Substitutions in a nanobody directed at a DUF1858 protein

The target was a DUF1858 domain-containing protein from Lactobacillales, with the sequence: MIQIKATTSVYDLVQAYPEIREIMVGIGFTKIAEPGMLNSVGRFVDLTKGARLMGIPFSTIQEAFAQAGYEVITDDK

The starting nanobody, numbered sequentially along its chain, was: QVQLVESGGGLVQAGGSLRLSCAASERTGIIFGMGWFRQAPGKEREFVAAIDLEDGETDYADSVKGRFTISRDNNKNTISLQMNSLKPEDTAVYYCAAGVFDRSASRFTLLAHWGQGTQVTVSS

Predicted structure:
Amino acid sequence: MIQIKATTSVYDLVQAYPEIREIMVGIGFTKIAEPGMLNSVGRFVDLTKGARLMGIPFSTIQEAFAQAGYEVITDDK
Amino acid sequence: QVQLVESGGGLVQAGGSLRLSCAASERTGIIFGMGWFRQAPGKEREFVAAIDLEDGETDYADSVKGRFTISRDNNKNTISLQMNSLKPEDTAVYYCAAGVFDRSASRFTLLAHWGQGTQVTVSS
Repeated sequence: MIQIKATTSVYDLVQAYPEIREIMVGIGFTKIAEPGMLNSVGRFVDLTKGARLMGIPFSTIQEAFAQAGYEVITDDK
Repeated sequence: QVQLVESGGGLVQAGGSLRLSCAASERTGIIFGMGWFRQAPGKEREFVAAIDLEDGETDYADSVKGRFTISRDNNKNTISLQMNSLKPEDTAVYYCAAGVFDRSASRFTLLAHWGQGTQVTVSS
């Protein structure tokens, strides 16, 4: 599985792995697909913060990413 | 909505320092992050630095790491960008930006708001 950090910005994740955009849309982050949103809002949010702000359980994010071959790594802040 | 006011731009020689400031003047939602972007002539707007207004975590573009420092004031709606060891390639219009989560309009959306920009010119 490919390891990604939960604290990496959504912008940086999608730049490294473009399919992550569609994974995030499938979880409920539908705004990330709109023009310009990735290079703006995506710079201010990571998977941890996005989950908290949008009320999505982090385990849901971890499961969706694992299904696609990504292991979401968390660390102590 | 949220209005952002930048200040502190100007002309400086290479190797010099500048400090930019940005204040948010309205609050109709939760500002969860603020940061700086820049745009040089003929180039796309690029990310410079961001700070999480809830936990204070920062992020920087690789091109500015170790030279620029983003910080926030005790007034949570004001941020600064300390720019040291400036290079001619840092010349750009610097825009303050804010990430806003709006719950008050019965829409749970994440938005970006932009300032008017302040010119930074670094001469060789």

All structures and binding effects described here were calculated, and only experiments could confirm them.

The first mutant changed nanobody glutamate 57 to phenylalanine and alanine 112 to isoleucine, and was predicted to leave the stability of the complex about unchanged. In CDR3, Ile112 packed against target Ser40 and Phe44, whereas alanine had only grazed Ser40 and Val41. In CDR2, Glu57 had lacked a regular partner, and the new ring merely brushed target Thr7. The added packing brought no net benefit, so the starting design remained the current lead.

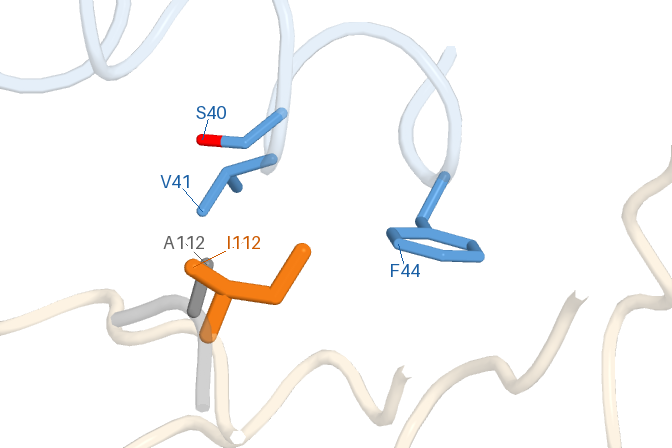
Alanine 112 to isoleucine beside target Ser40, Val41 and Phe44, with the old side chain gray, the new one orange and target residues blue. Only one of the repeated predictions is pictured each time, with dashes for its possible hydrogen bonds; the text goes by what most predictions agree on, which may be fewer bonds.

Changing glutamate 57 to aspartate and glycine 99 to glutamate was predicted to destabilize the complex. The mutant could not be placed reliably on the target, so its contacts were unknown. Gly99 in CDR3 had lightly touched target Phe44, and a carboxylate may have been costly to bury beside that ring. Neither substitution was kept.

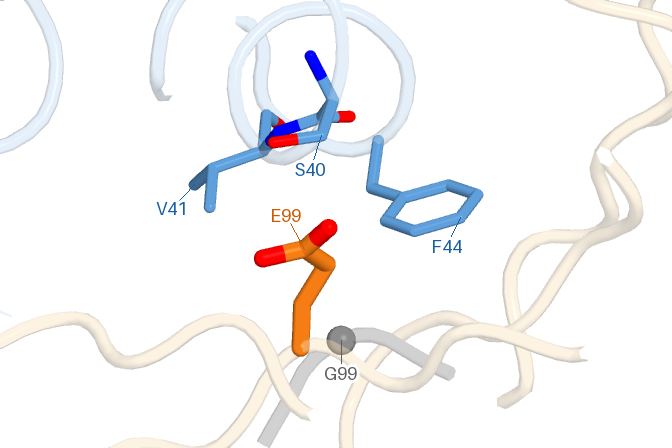
Glycine 99 to glutamate, with target Ser40, Val41 and Phe44.

Glutamate 57 to arginine and phenylalanine 108 to arginine were together predicted to stabilize the complex. At a previously idle position, Arg57 formed a salt bridge with target Asp46 and a hydrogen bond to the backbone of target Thr7. In CDR3, Arg108 lay against target Met54, which phenylalanine had only skimmed, and hydrogen bonded to the backbone of target Leu53. Arginine's long chain and hydrogen-donating tip plausibly suited both sites, although nanobody Asp52 now sat near the like-charged target Asp46. This mutant became the current lead.

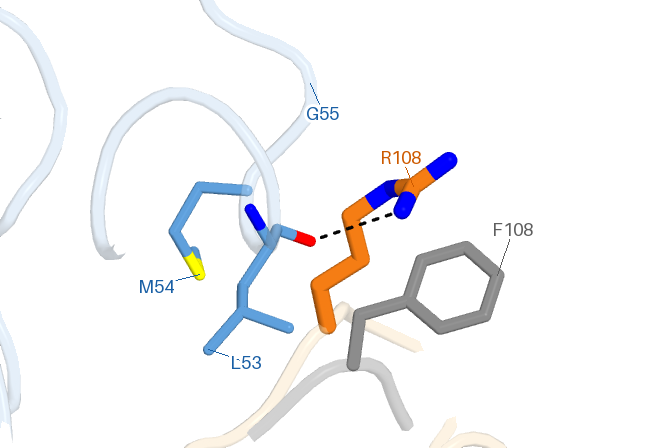
Phenylalanine 108 to arginine, with target Leu53, Met54 and Gly55.

A mutant carrying alanine 97 to glycine and phenylalanine 101 to tryptophan, both in CDR3, was predicted to destabilize the complex. Removing the methyl group at 97 ended its packing against target Phe44. Trp101 engaged target Leu53 more fully than phenylalanine had, while Phe32 in CDR1 gained contact with target Val45 but lost a backbone hydrogen bond to target Lys49. Either substitution could have been responsible, and both were dropped.

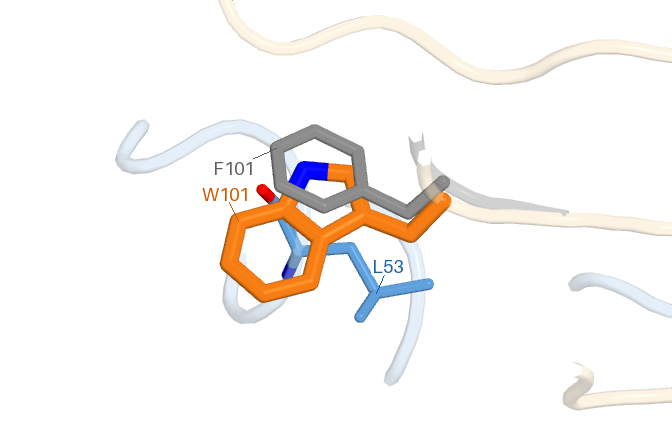
Phenylalanine 101 to tryptophan, with target Leu53.

Combining aspartate 52 to serine, glycine 99 to glutamate and leucine 110 to phenylalanine was predicted to destabilize the complex, and no dependable binding arrangement emerged. In the current lead, which was retained, Asp52 of CDR2 formed a salt bridge with target Lys49, and Leu110 of CDR3 nestled among target Val41, Leu53 and Met54. Both interactions were put at risk, although a second poorly defined complex containing Glu99 cast suspicion on that charge.

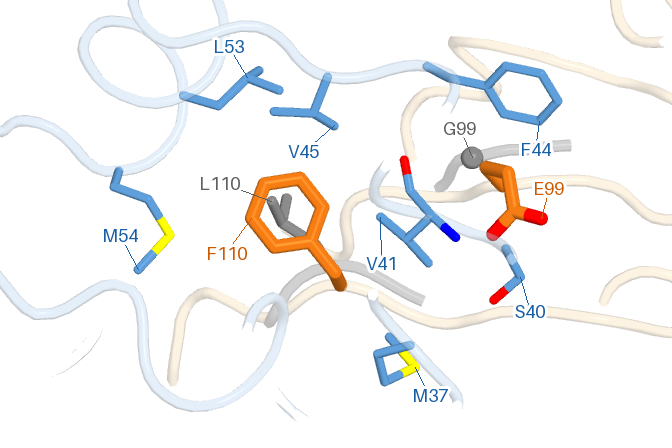
Leucine 110 to phenylalanine and glycine 99 to glutamate, with target residues including Val41, Phe44, Leu53 and Met54.

Leucine 111 to aspartate, paired with alanine 112 to isoleucine, was predicted to stabilize the complex and gave a new current lead. Ile112 replaced glancing contacts with packing against target Ser40, Val41 and Phe44, while framework Trp114 lost its hold on Ser40. Asp111, like leucine, only brushed target Met37 and Val41, but it also approached target Lys31. Since Ile112 had brought no net gain alongside Phe57, a negative charge near this lysine may have helped, though neither substitution was tested alone.

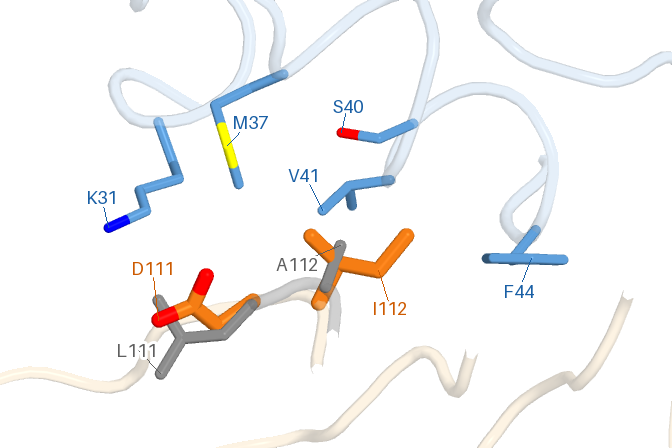
Alanine 112 to isoleucine and leucine 111 to aspartate, with target Lys31, Met37, Ser40, Val41 and Phe44.

The substitutions glutamate 54 to leucine, arginine 57 to tyrosine and arginine 108 to lysine were predicted to destabilize the complex greatly, and were discarded. Leu54 in CDR2 gave up the salt bridge to target Arg52, and Tyr57 kept none of arginine's interactions with target Thr7 and Asp46. Lys108 preserved the positive charge, yet lost the hydrogen bond to target Leu53 and scarcely reached Met54. Losing these polar links together probably explained the size of the effect.

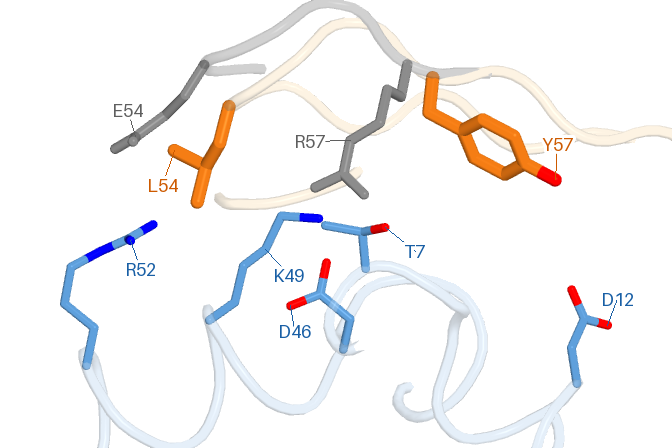
Arginine 57 to tyrosine and glutamate 54 to leucine, with target Thr7, Asp12, Asp46, Lys49 and Arg52.

With phenylalanine 101 changed to tryptophan and leucine 110 to isoleucine, the complex was predicted to be destabilized. Trp101 rested on target Leu53, as phenylalanine did in the current lead, so the larger ring found no new partner. Ile110 held target Val41 and Met54 but lost Leu53, suggesting that a side chain branching closer to the backbone fitted this hydrophobic patch less well. The mutant was set aside.

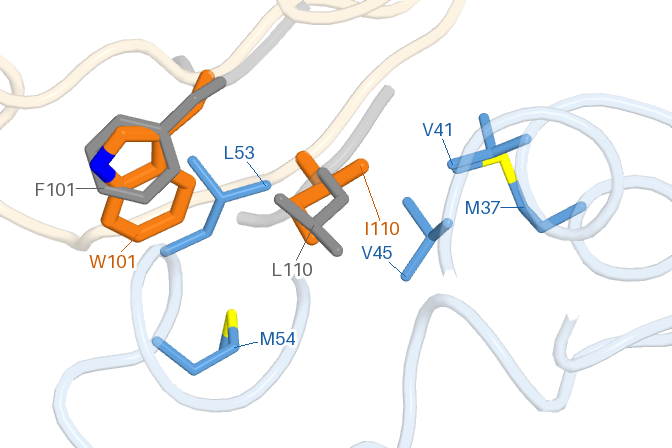
Leucine 110 to isoleucine and phenylalanine 101 to tryptophan, with target Met37, Val41, Val45, Leu53 and Met54.

Phenylalanine 101 to leucine and aspartate 111 to isoleucine were predicted to be roughly neutral together, and the current lead stood. Leu101 kept only a light touch on target Leu53. Ile111 grazed target Val41 without aspartate's faint contacts to Lys31 and Met37, and nanobody Ile112 stopped packing on Val41. These contacts seemed dispensable at this stage, which weakened the case for crediting the earlier gain to Asp111 alone.

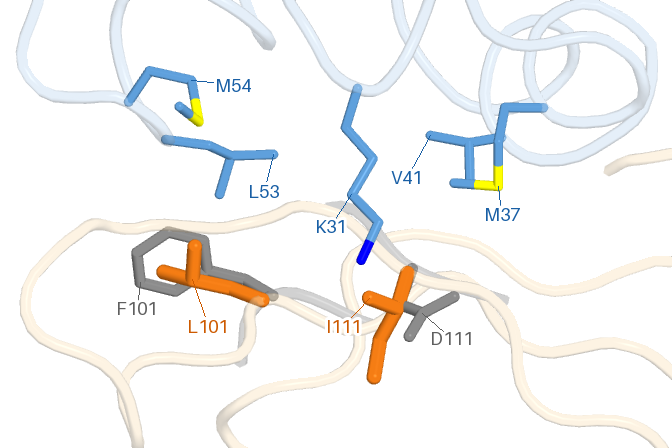
Aspartate 111 to isoleucine and phenylalanine 101 to leucine, with target Lys31, Met37, Val41, Leu53 and Met54.

The next mutant joined glycine 33 to alanine, glycine 99 to phenylalanine and phenylalanine 101 to valine, and was predicted to stabilize the complex. Where glycine had offered almost nothing, Phe99 covered target Ser40, Val41 and Phe44. Val101 still packed against target Leu53, and Ala33 in CDR1 made no persistent contact. Nanobody Phe32 exchanged target Phe44 and Lys49 for Val45, while framework Phe47 gained target Ser40. Filling the space beside a largely nonpolar surface with a ring was the likeliest benefit, though it was not isolated. All three substitutions entered the current lead.

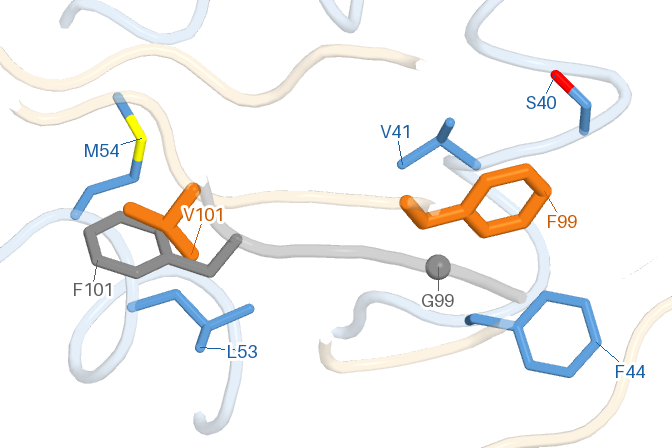
Glycine 99 to phenylalanine and phenylalanine 101 to valine, with target Ser40, Val41, Phe44, Leu53 and Met54.

In CDR1, phenylalanine 32 to tyrosine and alanine 33 to leucine were predicted to destabilize the complex severely. Tyr32 retained target Leu53 but lost Val41 and Val45. Leu33 reached target Val41 and Phe44, while nanobody Phe99 left Ser40 and Phe44 for target Met37. The leucine may have competed with Phe99 for the same surface, and the tyrosine hydroxyl may have been ill suited to its nonpolar surroundings. Neither was adopted.

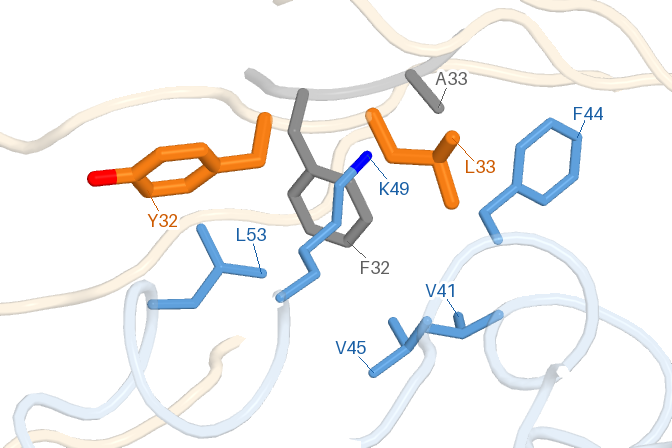
Phenylalanine 32 to tyrosine and alanine 33 to leucine, with target Val41, Phe44, Val45, Lys49 and Leu53.

For alanine 33 to threonine with aspartate 52 to tyrosine, the prediction was again a large destabilization. Thr33, like alanine, had no lasting contact with the target. Tyr52 stayed against target Phe44 but could not replace the salt bridge to target Lys49, and nanobody Glu54 also lost its bridge to that lysine. Depriving Lys49 of its acidic partners was a plausible cause, although crowding by Thr33 could not be excluded. The current lead was kept.

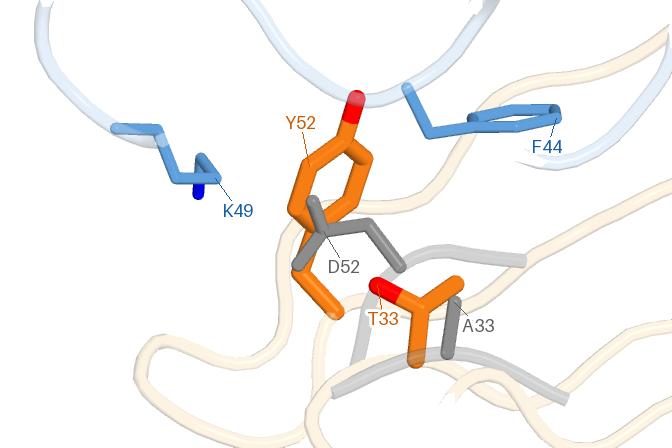
Aspartate 52 to tyrosine and alanine 33 to threonine, with target Phe44 and Lys49.

Returning phenylalanine 99 to glycine while changing arginine 108 to leucine was predicted to destabilize the complex. Packing against target Ser40, Val41 and Phe44 dwindled to a faint touch between Gly99 and Phe44. Leu108 still lay on target Met54, but its side chain had no donor for the backbone of target Leu53. The nanobody also shifted on the target, which made the two losses hard to separate, and the mutant was not carried forward.

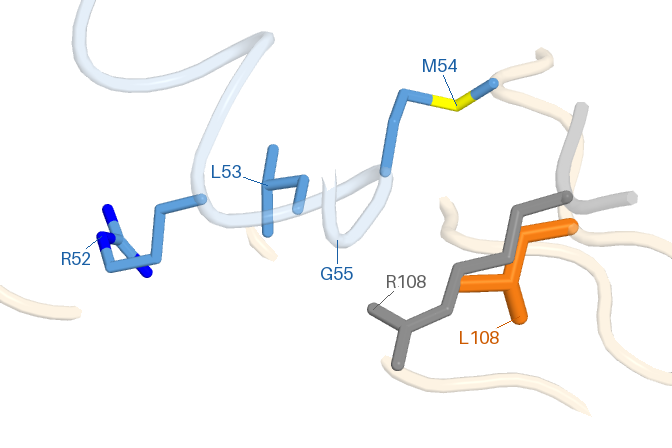
Arginine 108 to leucine, with target Arg52, Leu53, Met54 and Gly55.

Phenylalanine 32 to threonine and arginine 108 to glutamine were predicted to destabilize the complex sharply. The smaller Thr32 reached target Leu53 but no longer Val41 or Val45. Gln108 lost the backbone hydrogen bond and only skirted target Leu53, Met54 and Gly55. Nanobody Leu110, though unaltered, lost its packing on target Val45, Leu53 and Met54, suggesting that it relied on its neighbors to stay seated. Both substitutions were rejected.

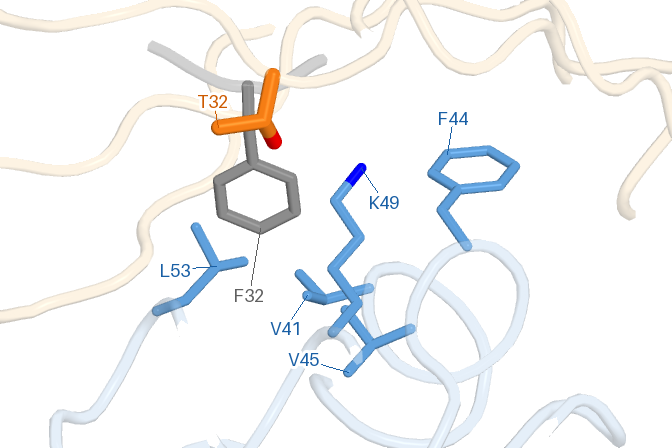
Phenylalanine 32 to threonine, with target Val41, Phe44, Val45, Lys49 and Leu53.

A mutant with valine 101 to leucine, leucine 110 to isoleucine and aspartate 111 to valine was predicted to destabilize the complex strongly. Leu101 preserved contact with target Leu53. Ile110 kept target Met54 but traded Val45 and Leu53 for Ile32 and Val41, repeating its earlier loss of Leu53. In the current lead, Asp111 had by now formed a salt bridge with target Lys31, whereas Val111 found no steady partner. Positions 110 and 111 were thus the likelier causes, and the current lead was unchanged.

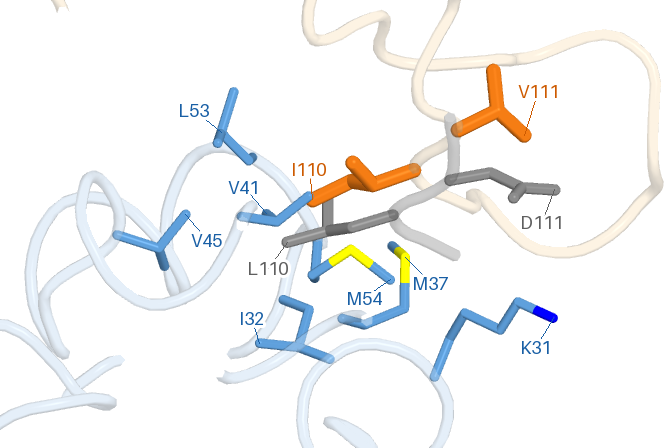
Leucine 110 to isoleucine and aspartate 111 to valine, with target residues including Lys31, Ile32, Val41, Leu53 and Met54.

Changing arginine 108 to asparagine, leucine 110 to asparagine and aspartate 111 to glutamine was predicted to destabilize the complex greatly, and the mutant was discarded. Its modelled placement was too uncertain for new contacts to be read. Neutral amides presumably could not reproduce arginine's reach to the target Leu53 backbone, leucine's hydrophobic packing or aspartate's ion pair with target Lys31.

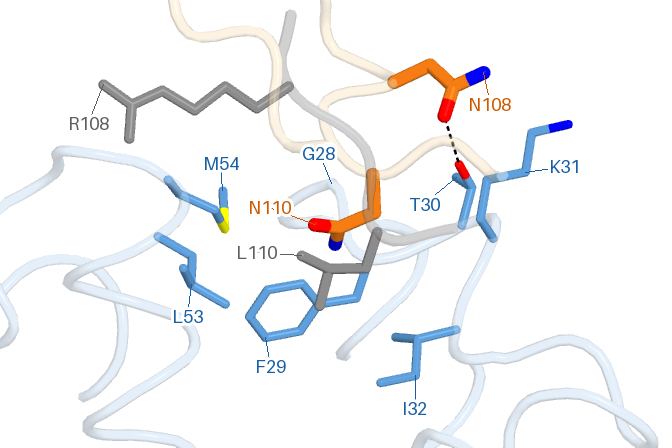
Leucine 110 and arginine 108 each to asparagine, with target residues including Lys31, Ile32, Leu53 and Met54.

The best design was therefore the tenth mutant, which differed from the start by Ala33, Arg57, Phe99, Val101, Arg108, Asp111 and Ile112. It was predicted to form a far more stable complex than the starting nanobody, with moderate confidence in the modelled interface. Its sequence was: QVQLVESGGGLVQAGGSLRLSCAASERTGIIFAMGWFRQAPGKEREFVAAIDLEDGRTDYADSVKGRFTISRDNNKNTISLQMNSLKPEDTAVYYCAAFVVDRSASRRTLDIHWGQGTQVTVSS

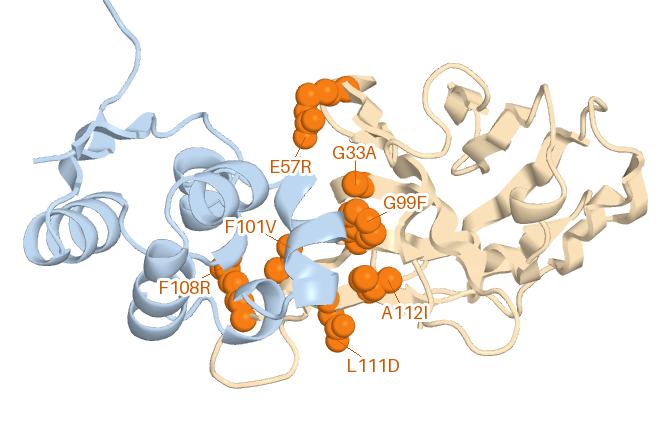
The whole final complex, with the target pale blue, the nanobody pale orange and side chains that differ from the start as orange spheres.

Overall, the predictions favored a nanobody that covered target Val41, Phe44, Val45, Leu53 and Met54 with well-fitted nonpolar side chains: phenylalanine at 32 and 99, leucine at 110 and isoleucine at 112, supported by framework Phe37 and Phe47. Position 101 appeared more tolerant, accommodating phenylalanine, leucine or valine. Around this core, they favored acids facing the target's basic residues, with nanobody Asp52 and Glu54 meeting target Lys49 and Arg52, Asp59 meeting target Arg43, and Asp111 meeting target Lys31. Arginines at 57 and 108 supplied hydrogen bonds to the target backbone, at Arg43 and Leu53 respectively in the final model.

The predictions disfavored mutants with glutamate at 99, tryptophan at 101, a residue larger than alanine at 33, or replacements of Phe32, Asp52, Glu54, Arg108 or Leu110, even by close chemical relatives where these were tried. Because every mutant carried several substitutions, each of these preferences remained an inference from combinations.